# Side-chain replacements in a minibinder for an IrrE N-terminal-like domain

The surface covered by the binder was a largely helical patch of leucine, phenylalanine and other nonpolar side chains, bordered by arginines. It belonged to an IrrE N-terminal-like domain-containing protein from Burkholderiaceae. All structures and outcomes here were computed, so the verdicts reflect predicted interface scores and not measured affinities.

Target sequence: MSDADNRPYVMRGNRVAHRSAIEIVQSAETFCRLFRVSRKTRRDIAKFIESLSTRSICIDLIEDHKWLWFTDAICSPETFTILVPESTYTKACNGDETAISTICHEIGHLVLAHKAVLHNEKSAKPLQGEDAEWQADAFADYLMARMGMTPSTQLTLDFRDEE

Starting 84-residue binder: MSSSSERMPEFLREKIREIRRKIEEKGATGKVEELLKKYEEGDEEEVVEEIEELLRELGIKPTFQPMFALLSIILKEADSRKRR

Modelled complex:
């Protein structure tokens, strides 16, 4: 082996229980069956977002001047709520794929049951599959593909469905 | 091949356990078999509607987590049967 150091994985988000890509896809597929996510969904994103409330996934729209974060949305797992600035919501409803992907990413945190955790895994090297942000990206990518849209992440599997 | 139970958060595993216990208490195993049959026949939209009805009969509000948990059980059982 050369002297080049193998760098440890750098966590982008909270460390959570490991999930493989296959496990995330299974959860995303179950979600899509529950909410009937398909290529038809992209025709009316507002209807899809509103349907989440039928199962008590709350979407809380925040006026842009009251938005206190640098992100385009944020998840509140304690209240099972996604906080979304009005500008992000408007872009998503107008078909902006980056905004739609952002909302799907936050849905992923709720579906995969991510929550803030203490740093108690210091004795083991973190893995990509233990990164809540990677898991939520993989979840969002599946939903975007299911809707016939291009995932905004840098995954190697970048499909565009022509329908 | 669904997500393993050791990788689920404690509250989701607890929800699945609650659902299984209530199914046994109410003698609703036959309804679960009926749901599985409908899913295998391709009636997925009816399966979601009947999962909601079953949860209400069990006294469980059909919010996301119970709906997702019971649907996951059905999908796992269907996948397990395909192994044969």

The binder's fourth helix laid Phe64, Met67, Phe68, Leu71 and Leu75 across the patch. From its third helix, Glu44, Glu45 and Glu52 formed salt bridges with target Arg33, Arg36 and Arg55, respectively. Each candidate was made from the running best and compared with it.

## Candidate 1: p.Arg7Leu

The replacement p.Arg7Leu left predicted binding essentially unchanged. In a loop near the binder's N terminus, Arg7 had formed a salt bridge with target Glu23. Leucine still touched that residue but could not pair with its charge, suggesting that the bridge contributed little. The starting design remained the running best.

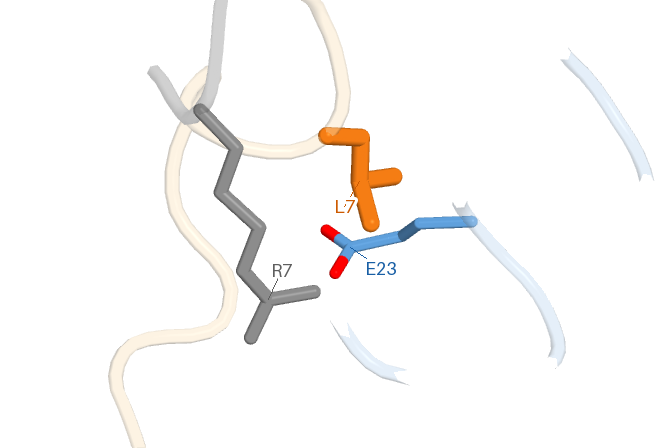
The p.Arg7Leu replacement beside target Glu23, with the old side chain gray, the new one orange and target residues blue. Dashes in these pictures mark polar contacts in a single prediction; the text follows the consensus of the predictions, so the two can differ.

## Candidate 2: p.Ser2Leu

The predicted effect of p.Ser2Leu was neutral, and it was not retained. Neither serine nor leucine at this loop position made steady contact with the target, so the added nonpolar surface presumably had nothing to bury itself against.

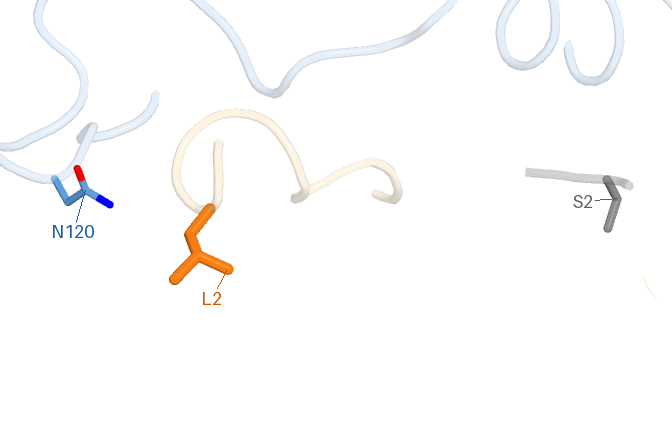
The p.Ser2Leu replacement, shown with target Asn120.

## Candidate 3: p.Val48Trp

With p.Val48Trp, the design was predicted to bind worse and was set aside. Val48, in the binder's third helix, had only grazed target Arg33 and Leu34. Tryptophan reached target Phe35 and Arg55, but the binder shifted and its Pro9 left target Ala113. The bulky indole may have fitted only by displacing the binder.

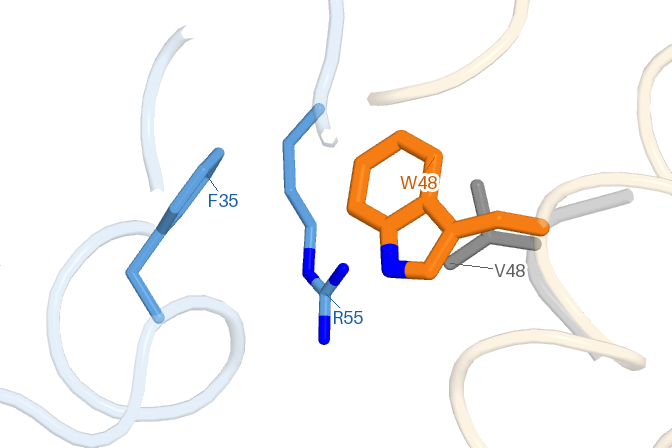
The p.Val48Trp replacement with target Phe35 and Arg55.

## Candidate 4: p.Glu45Gln + p.Thr63Tyr + p.Leu75Tyr

The combination p.Glu45Gln + p.Thr63Tyr + p.Leu75Tyr was far inferior by the score and was discarded. Neutral Gln45 stayed against target Arg36 but lost the salt bridge. Binder Tyr63 added target Arg55 to the existing Ser56 contact, while Tyr75 met target Thr30 and Arg33, as leucine had. Lost charge pairing or added bulk could have been responsible.

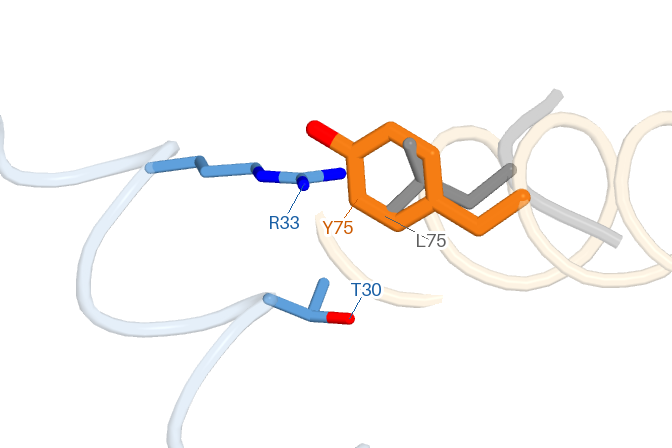
The p.Leu75Tyr replacement with target Thr30 and Arg33.

## Candidate 5: p.Ser4Gly + p.Phe11Met + p.Phe68Tyr

Together, p.Ser4Gly + p.Phe11Met + p.Phe68Tyr were predicted to weaken binding and were not kept. The binder shifted, its Gly4 merely brushing target Glu78 and its Met11 losing phenylalanine's contact with target Ala113. Binder Tyr68 gained a hydrogen bond to target Ser27 but no longer touched Phe31. The new bond apparently did not offset the lost packing.

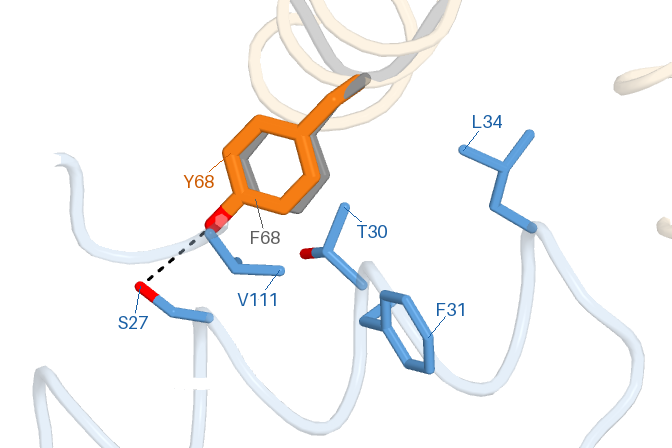
The p.Phe68Tyr replacement among target Ser27, Thr30, Phe31, Leu34 and Val111.

## Candidate 6: p.Phe68Glu

By the score, p.Phe68Glu was comparable to the running best, which stayed in place. The binder's ring had rested against target Ser27, Thr30, Phe31 and Val111, whereas glutamate kept only Thr30. The contacts did not readily explain this tolerance, although new packing elsewhere, including binder Val48 against target Leu34, may have compensated.

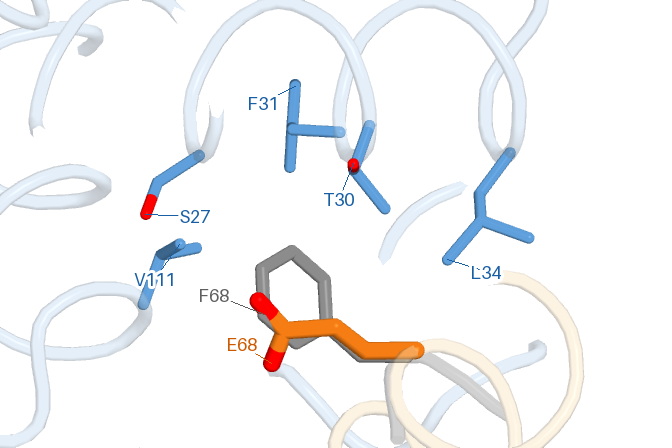
The p.Phe68Glu replacement among target Ser27, Thr30, Phe31, Leu34 and Val111.

## Candidate 7: p.Tyr39Glu

The replacement p.Tyr39Glu was expected to enhance affinity. Tyr39, in the binder's second helix, had scarcely reached target Arg33. Glutamate formed a salt bridge with it, and binder Glu44 now lay against the same arginine. Because this replacement was made alone, the gain belonged to it, most plausibly through charge complementarity. This candidate became the running best.

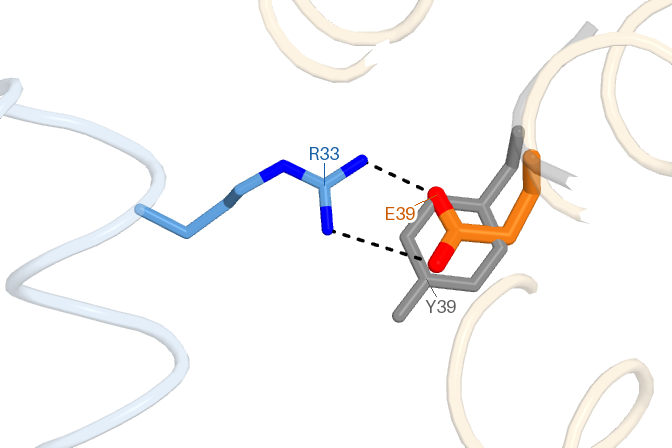
The p.Tyr39Glu replacement with target Arg33.

## Candidate 8: p.Phe64Val + p.Met67Val + p.Leu71Asn

For p.Phe64Val + p.Met67Val + p.Leu71Asn, the predicted effect was strongly negative, and the set was rejected. Binder Phe64 had nestled among target Leu34, Phe35, Ile57, Phe80 and Val111, with binder Met67 and Leu71 also covering Leu34. Afterward, the binder could not be placed with confidence. Shorter valines and a polar asparagine probably removed much of the helix's hydrophobic grip.

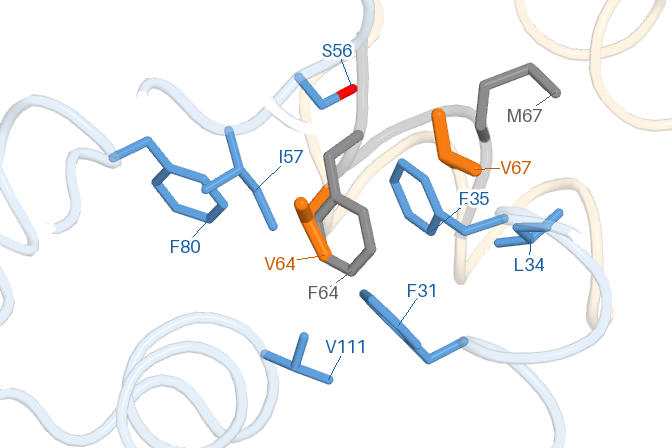
The p.Phe64Val + p.Met67Val replacements with target residues including Leu34, Phe35, Ile57 and Phe80.

## Candidate 9: p.Met67Leu

Predicted binding was about the same with p.Met67Leu, so methionine stayed. Leucine preserved the fourth helix's contacts with target Leu34 and Arg55, as might be expected of a nonpolar residue of similar size. Nearby, binder Phe64 gained contact with target Phe31, while binder Pro62 lost its backbone hydrogen bond to target Arg55.

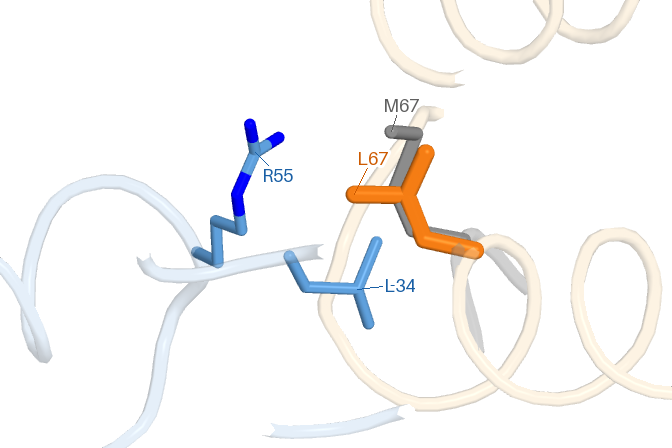
The p.Met67Leu replacement with target Leu34 and Arg55.

## Candidate 10: p.Arg7Tyr + p.Met67Val + p.Phe68Leu

The candidate carrying p.Arg7Tyr + p.Met67Val + p.Phe68Leu was predicted to bind far worse and was dropped. No reliable binding arrangement emerged. Binder Arg7 had been marginal, but Met67 had covered target Leu34 and Arg55, and Phe68 had met target Ser27, Thr30 and Val111. Since positions 7 and 68 had tolerated other changes, the short, helix-disfavoring valine was a plausible but unproven cause.

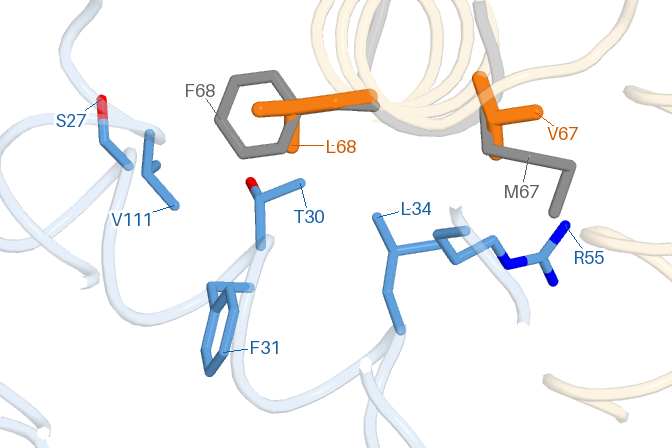
The p.Met67Val + p.Phe68Leu replacements with target residues including Thr30, Leu34, Arg55 and Val111.

## Candidate 11: p.Arg7Lys + p.Pro9Val + p.Phe68Asn

The set p.Arg7Lys + p.Pro9Val + p.Phe68Asn was expected to reduce affinity and was not adopted. In the binder's loop, Pro9 had leaned on target Arg19, but neither Val9 nor Lys7 held a steady contact. Binder Asn68 only skimmed target Thr30 and Leu34. The binder moved and its Phe11 left target Ala113, suggesting that several losses had added up.

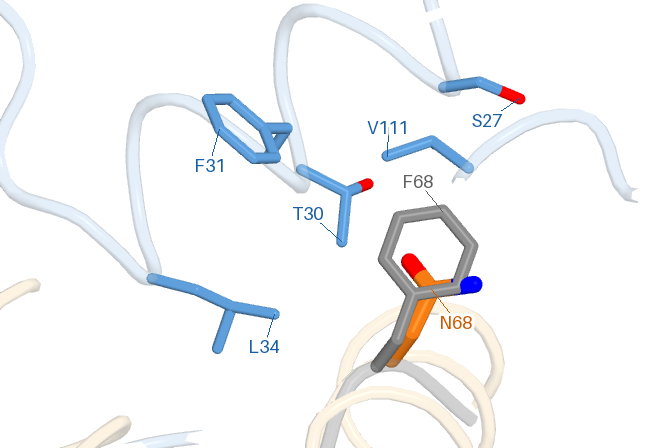
The p.Phe68Asn replacement among target Ser27, Thr30, Phe31, Leu34 and Val111.

## Candidate 12: p.Glu44Arg + p.Pro62Gly + p.Leu75Phe

Combining p.Glu44Arg + p.Pro62Gly + p.Leu75Phe gave a design inferior by the score, leaving the running best unchanged. Binder Arg44 made a backbone hydrogen bond to target Arg33 but brought like charges together, and binder Glu45 lost its bridge to target Arg36. Binder Gly62 kept the backbone bond to target Arg55, and Phe75 added contact with target Arg33. Repulsion or a more flexible loop may have outweighed the additions.

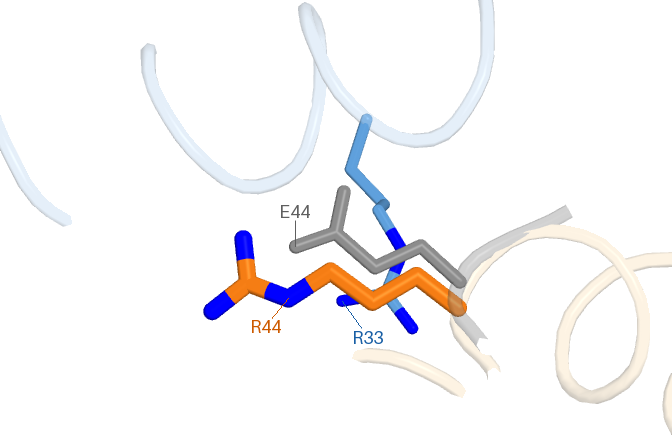
The p.Glu44Arg replacement with target Arg33.

## Candidate 13: p.Glu24Arg + p.Glu44Lys + p.Glu45Asp

The predicted effect of p.Glu24Arg + p.Glu44Lys + p.Glu45Asp was negligible, and none was carried forward. Binder position 24 remained out of contact, and Asp45 preserved the salt bridge with target Arg36. Binder Lys44 stayed against target Arg33 and added a backbone hydrogen bond. A positive charge at position 44 was therefore not necessarily harmful.

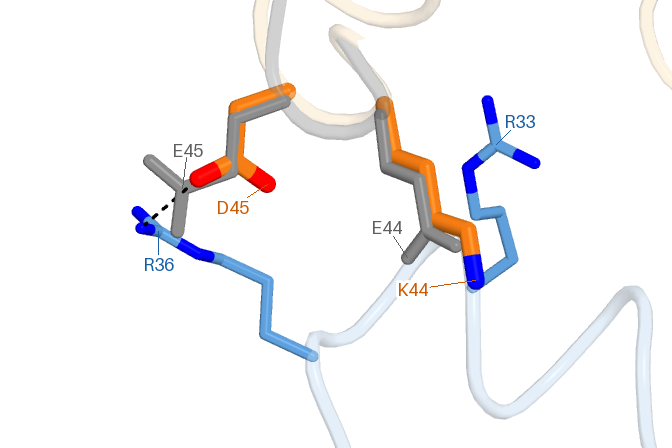
The p.Glu44Lys + p.Glu45Asp replacements with target Arg33 and Arg36.

## Candidate 14: p.Arg7Val + p.Glu44Asp + p.Leu71Pro

The replacements p.Arg7Val + p.Glu44Asp + p.Leu71Pro were predicted to weaken binding greatly and were discarded. Binder Leu71 had touched target Thr30, Arg33 and Leu34, but now the whole binder's placement was uncertain. Proline lacks the amide hydrogen needed within a helix, making it a likelier cause than the changes at the more tolerant positions 7 and 44, although it was not tested alone.

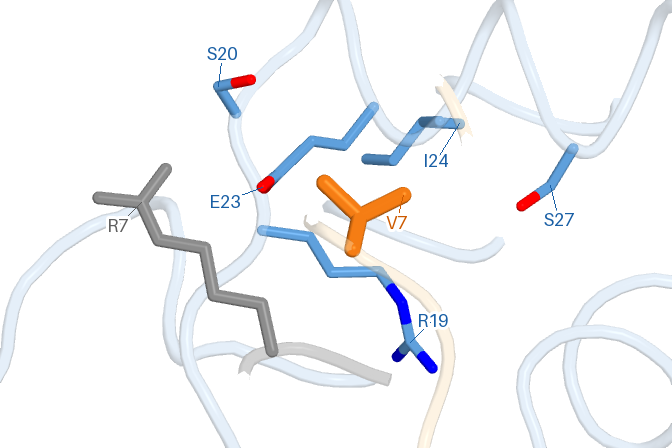
The p.Arg7Val replacement, overlaid on the earlier pose, with target Arg19, Ser20, Glu23, Ile24 and Ser27.

## Candidate 15: p.Glu44Tyr + p.Gln65Lys + p.Leu75Ile

With p.Glu44Tyr + p.Gln65Lys + p.Leu75Ile, the design was predicted to bind better and became the running best. Binder Tyr44 kept contact with target Arg33 and added a backbone hydrogen bond. Binder Lys65 lay against target Phe80, which glutamine had only brushed, and Ile75 met target Arg33 in place of Thr30. Aromatic rings can pair favorably with cationic side chains, but no single replacement could be credited.

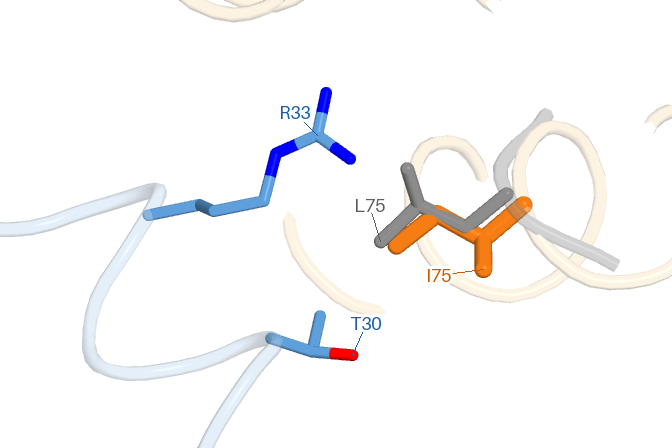
The p.Leu75Ile replacement with target Thr30 and Arg33.

## Candidate 16: p.Arg7Lys + p.Phe11Tyr + p.Leu12Val

The combination p.Arg7Lys + p.Phe11Tyr + p.Leu12Val was superior by the score and became the running best. In the binder's first helix, Tyr11 retained contact with target Ala113, reached Val111 and hydrogen-bonded to that valine's backbone. Binder Lys7 only grazed target Ala17 and Arg19, and position 12 remained out of contact. The added hydroxyl offered the simplest explanation, though its effect was not isolated.

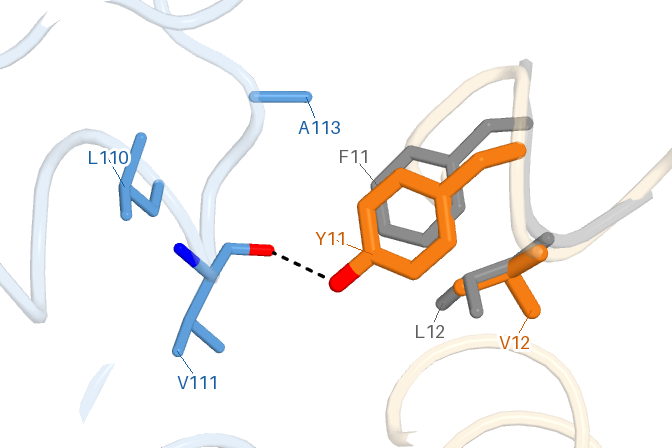
The p.Phe11Tyr + p.Leu12Val replacements with target Leu110, Val111 and Ala113.

## Candidate 17: p.Glu45Tyr + p.Glu49Met + p.Glu52Lys

Together, p.Glu45Tyr + p.Glu49Met + p.Glu52Lys were expected to reduce affinity sharply and were rejected. Binder Tyr45 touched target Arg36 without the former salt bridge, and Met49 lost a faint contact with that arginine. Binder Lys52 put a like charge beside target Arg55, where a bridge had been. The third helix had probably lost its electrostatic match to the target.

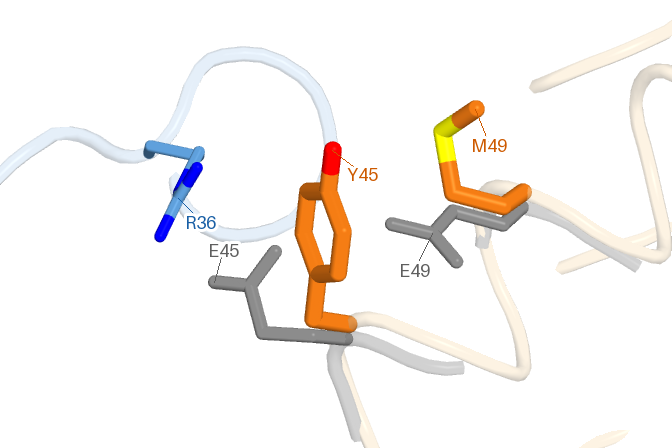
The p.Glu45Tyr + p.Glu49Met replacements with target Arg36.

## Candidate 18: p.Pro62Ala + p.Phe64Glu + p.Lys65Tyr

The predicted effect of p.Pro62Ala + p.Phe64Glu + p.Lys65Tyr was severely negative, and the running best stood. Binder Phe64 had filled the nonpolar pocket, flanked by Pro62 bonding to target Arg55 and Lys65 touching target Phe80. No dependable complex was obtained afterward. The cost of burying a carboxylate in that pocket was a likely cause, though the neighboring replacements may have contributed.

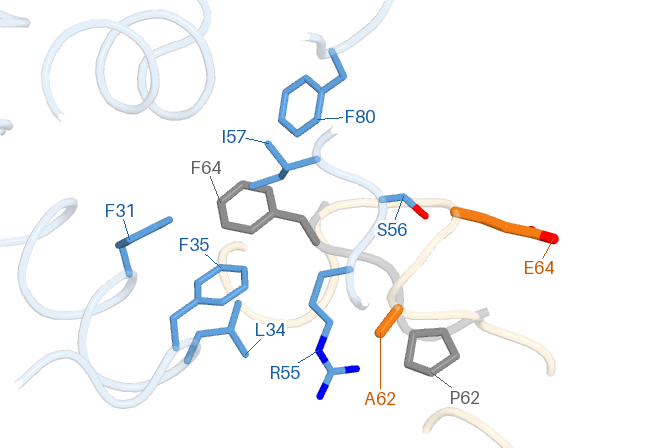
The p.Pro62Ala + p.Phe64Glu replacements with target residues including Phe31, Phe35, Arg55 and Phe80.

## The resulting design and what the predictions favored

Candidate 16 was the overall best and was far superior to the start by the score. It carried p.Arg7Lys + p.Phe11Tyr + p.Leu12Val + p.Tyr39Glu + p.Glu44Tyr + p.Gln65Lys + p.Leu75Ile, and its interface was predicted with confidence.

Final sequence: MSSSSEKMPEYVREKIREIRRKIEEKGATGKVEELLKKEEEGDYEEVVEEIEELLRELGIKPTFKPMFALLSIIIKEADSRKRR

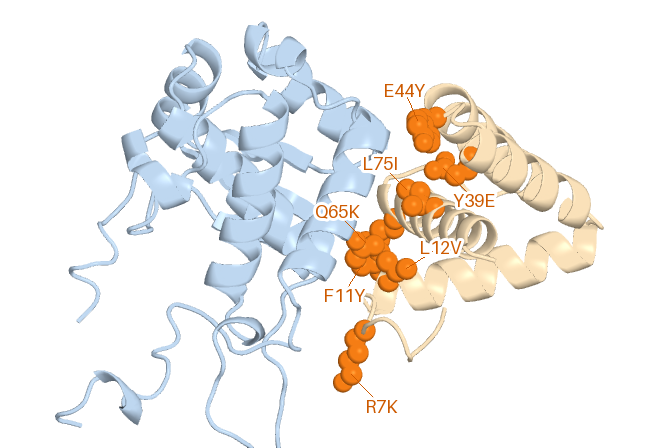
The whole final complex, with the target pale blue, the binder pale orange and side chains that differ from the start as orange spheres.

The predictions favored an intact hydrophobic helix centered on binder Phe64, whose ring sat among target Phe31, Leu34, Phe35, Ile57, Phe80 and Val111 while its backbone bonded to that of target Arg55. Methionine or leucine at binder position 67 and leucine at 71 extended this face. Position 68 was less demanding than its contacts suggested.

Around this core, they favored acidic side chains at binder positions 39, 45 and 52, facing target Arg33, Arg36 and Arg55. Further gains came in groups that included binder Tyr11 bonding to target Val111, binder Tyr44 and Ile75 against target Arg33, and binder Lys65 against target Phe80.

The predictions argued against tryptophan at binder position 48. On the less direct evidence of combined replacements, they also disfavored a small or charged residue at 64, valine at 67, asparagine or proline at 71, and loss of the acids facing the target's arginines.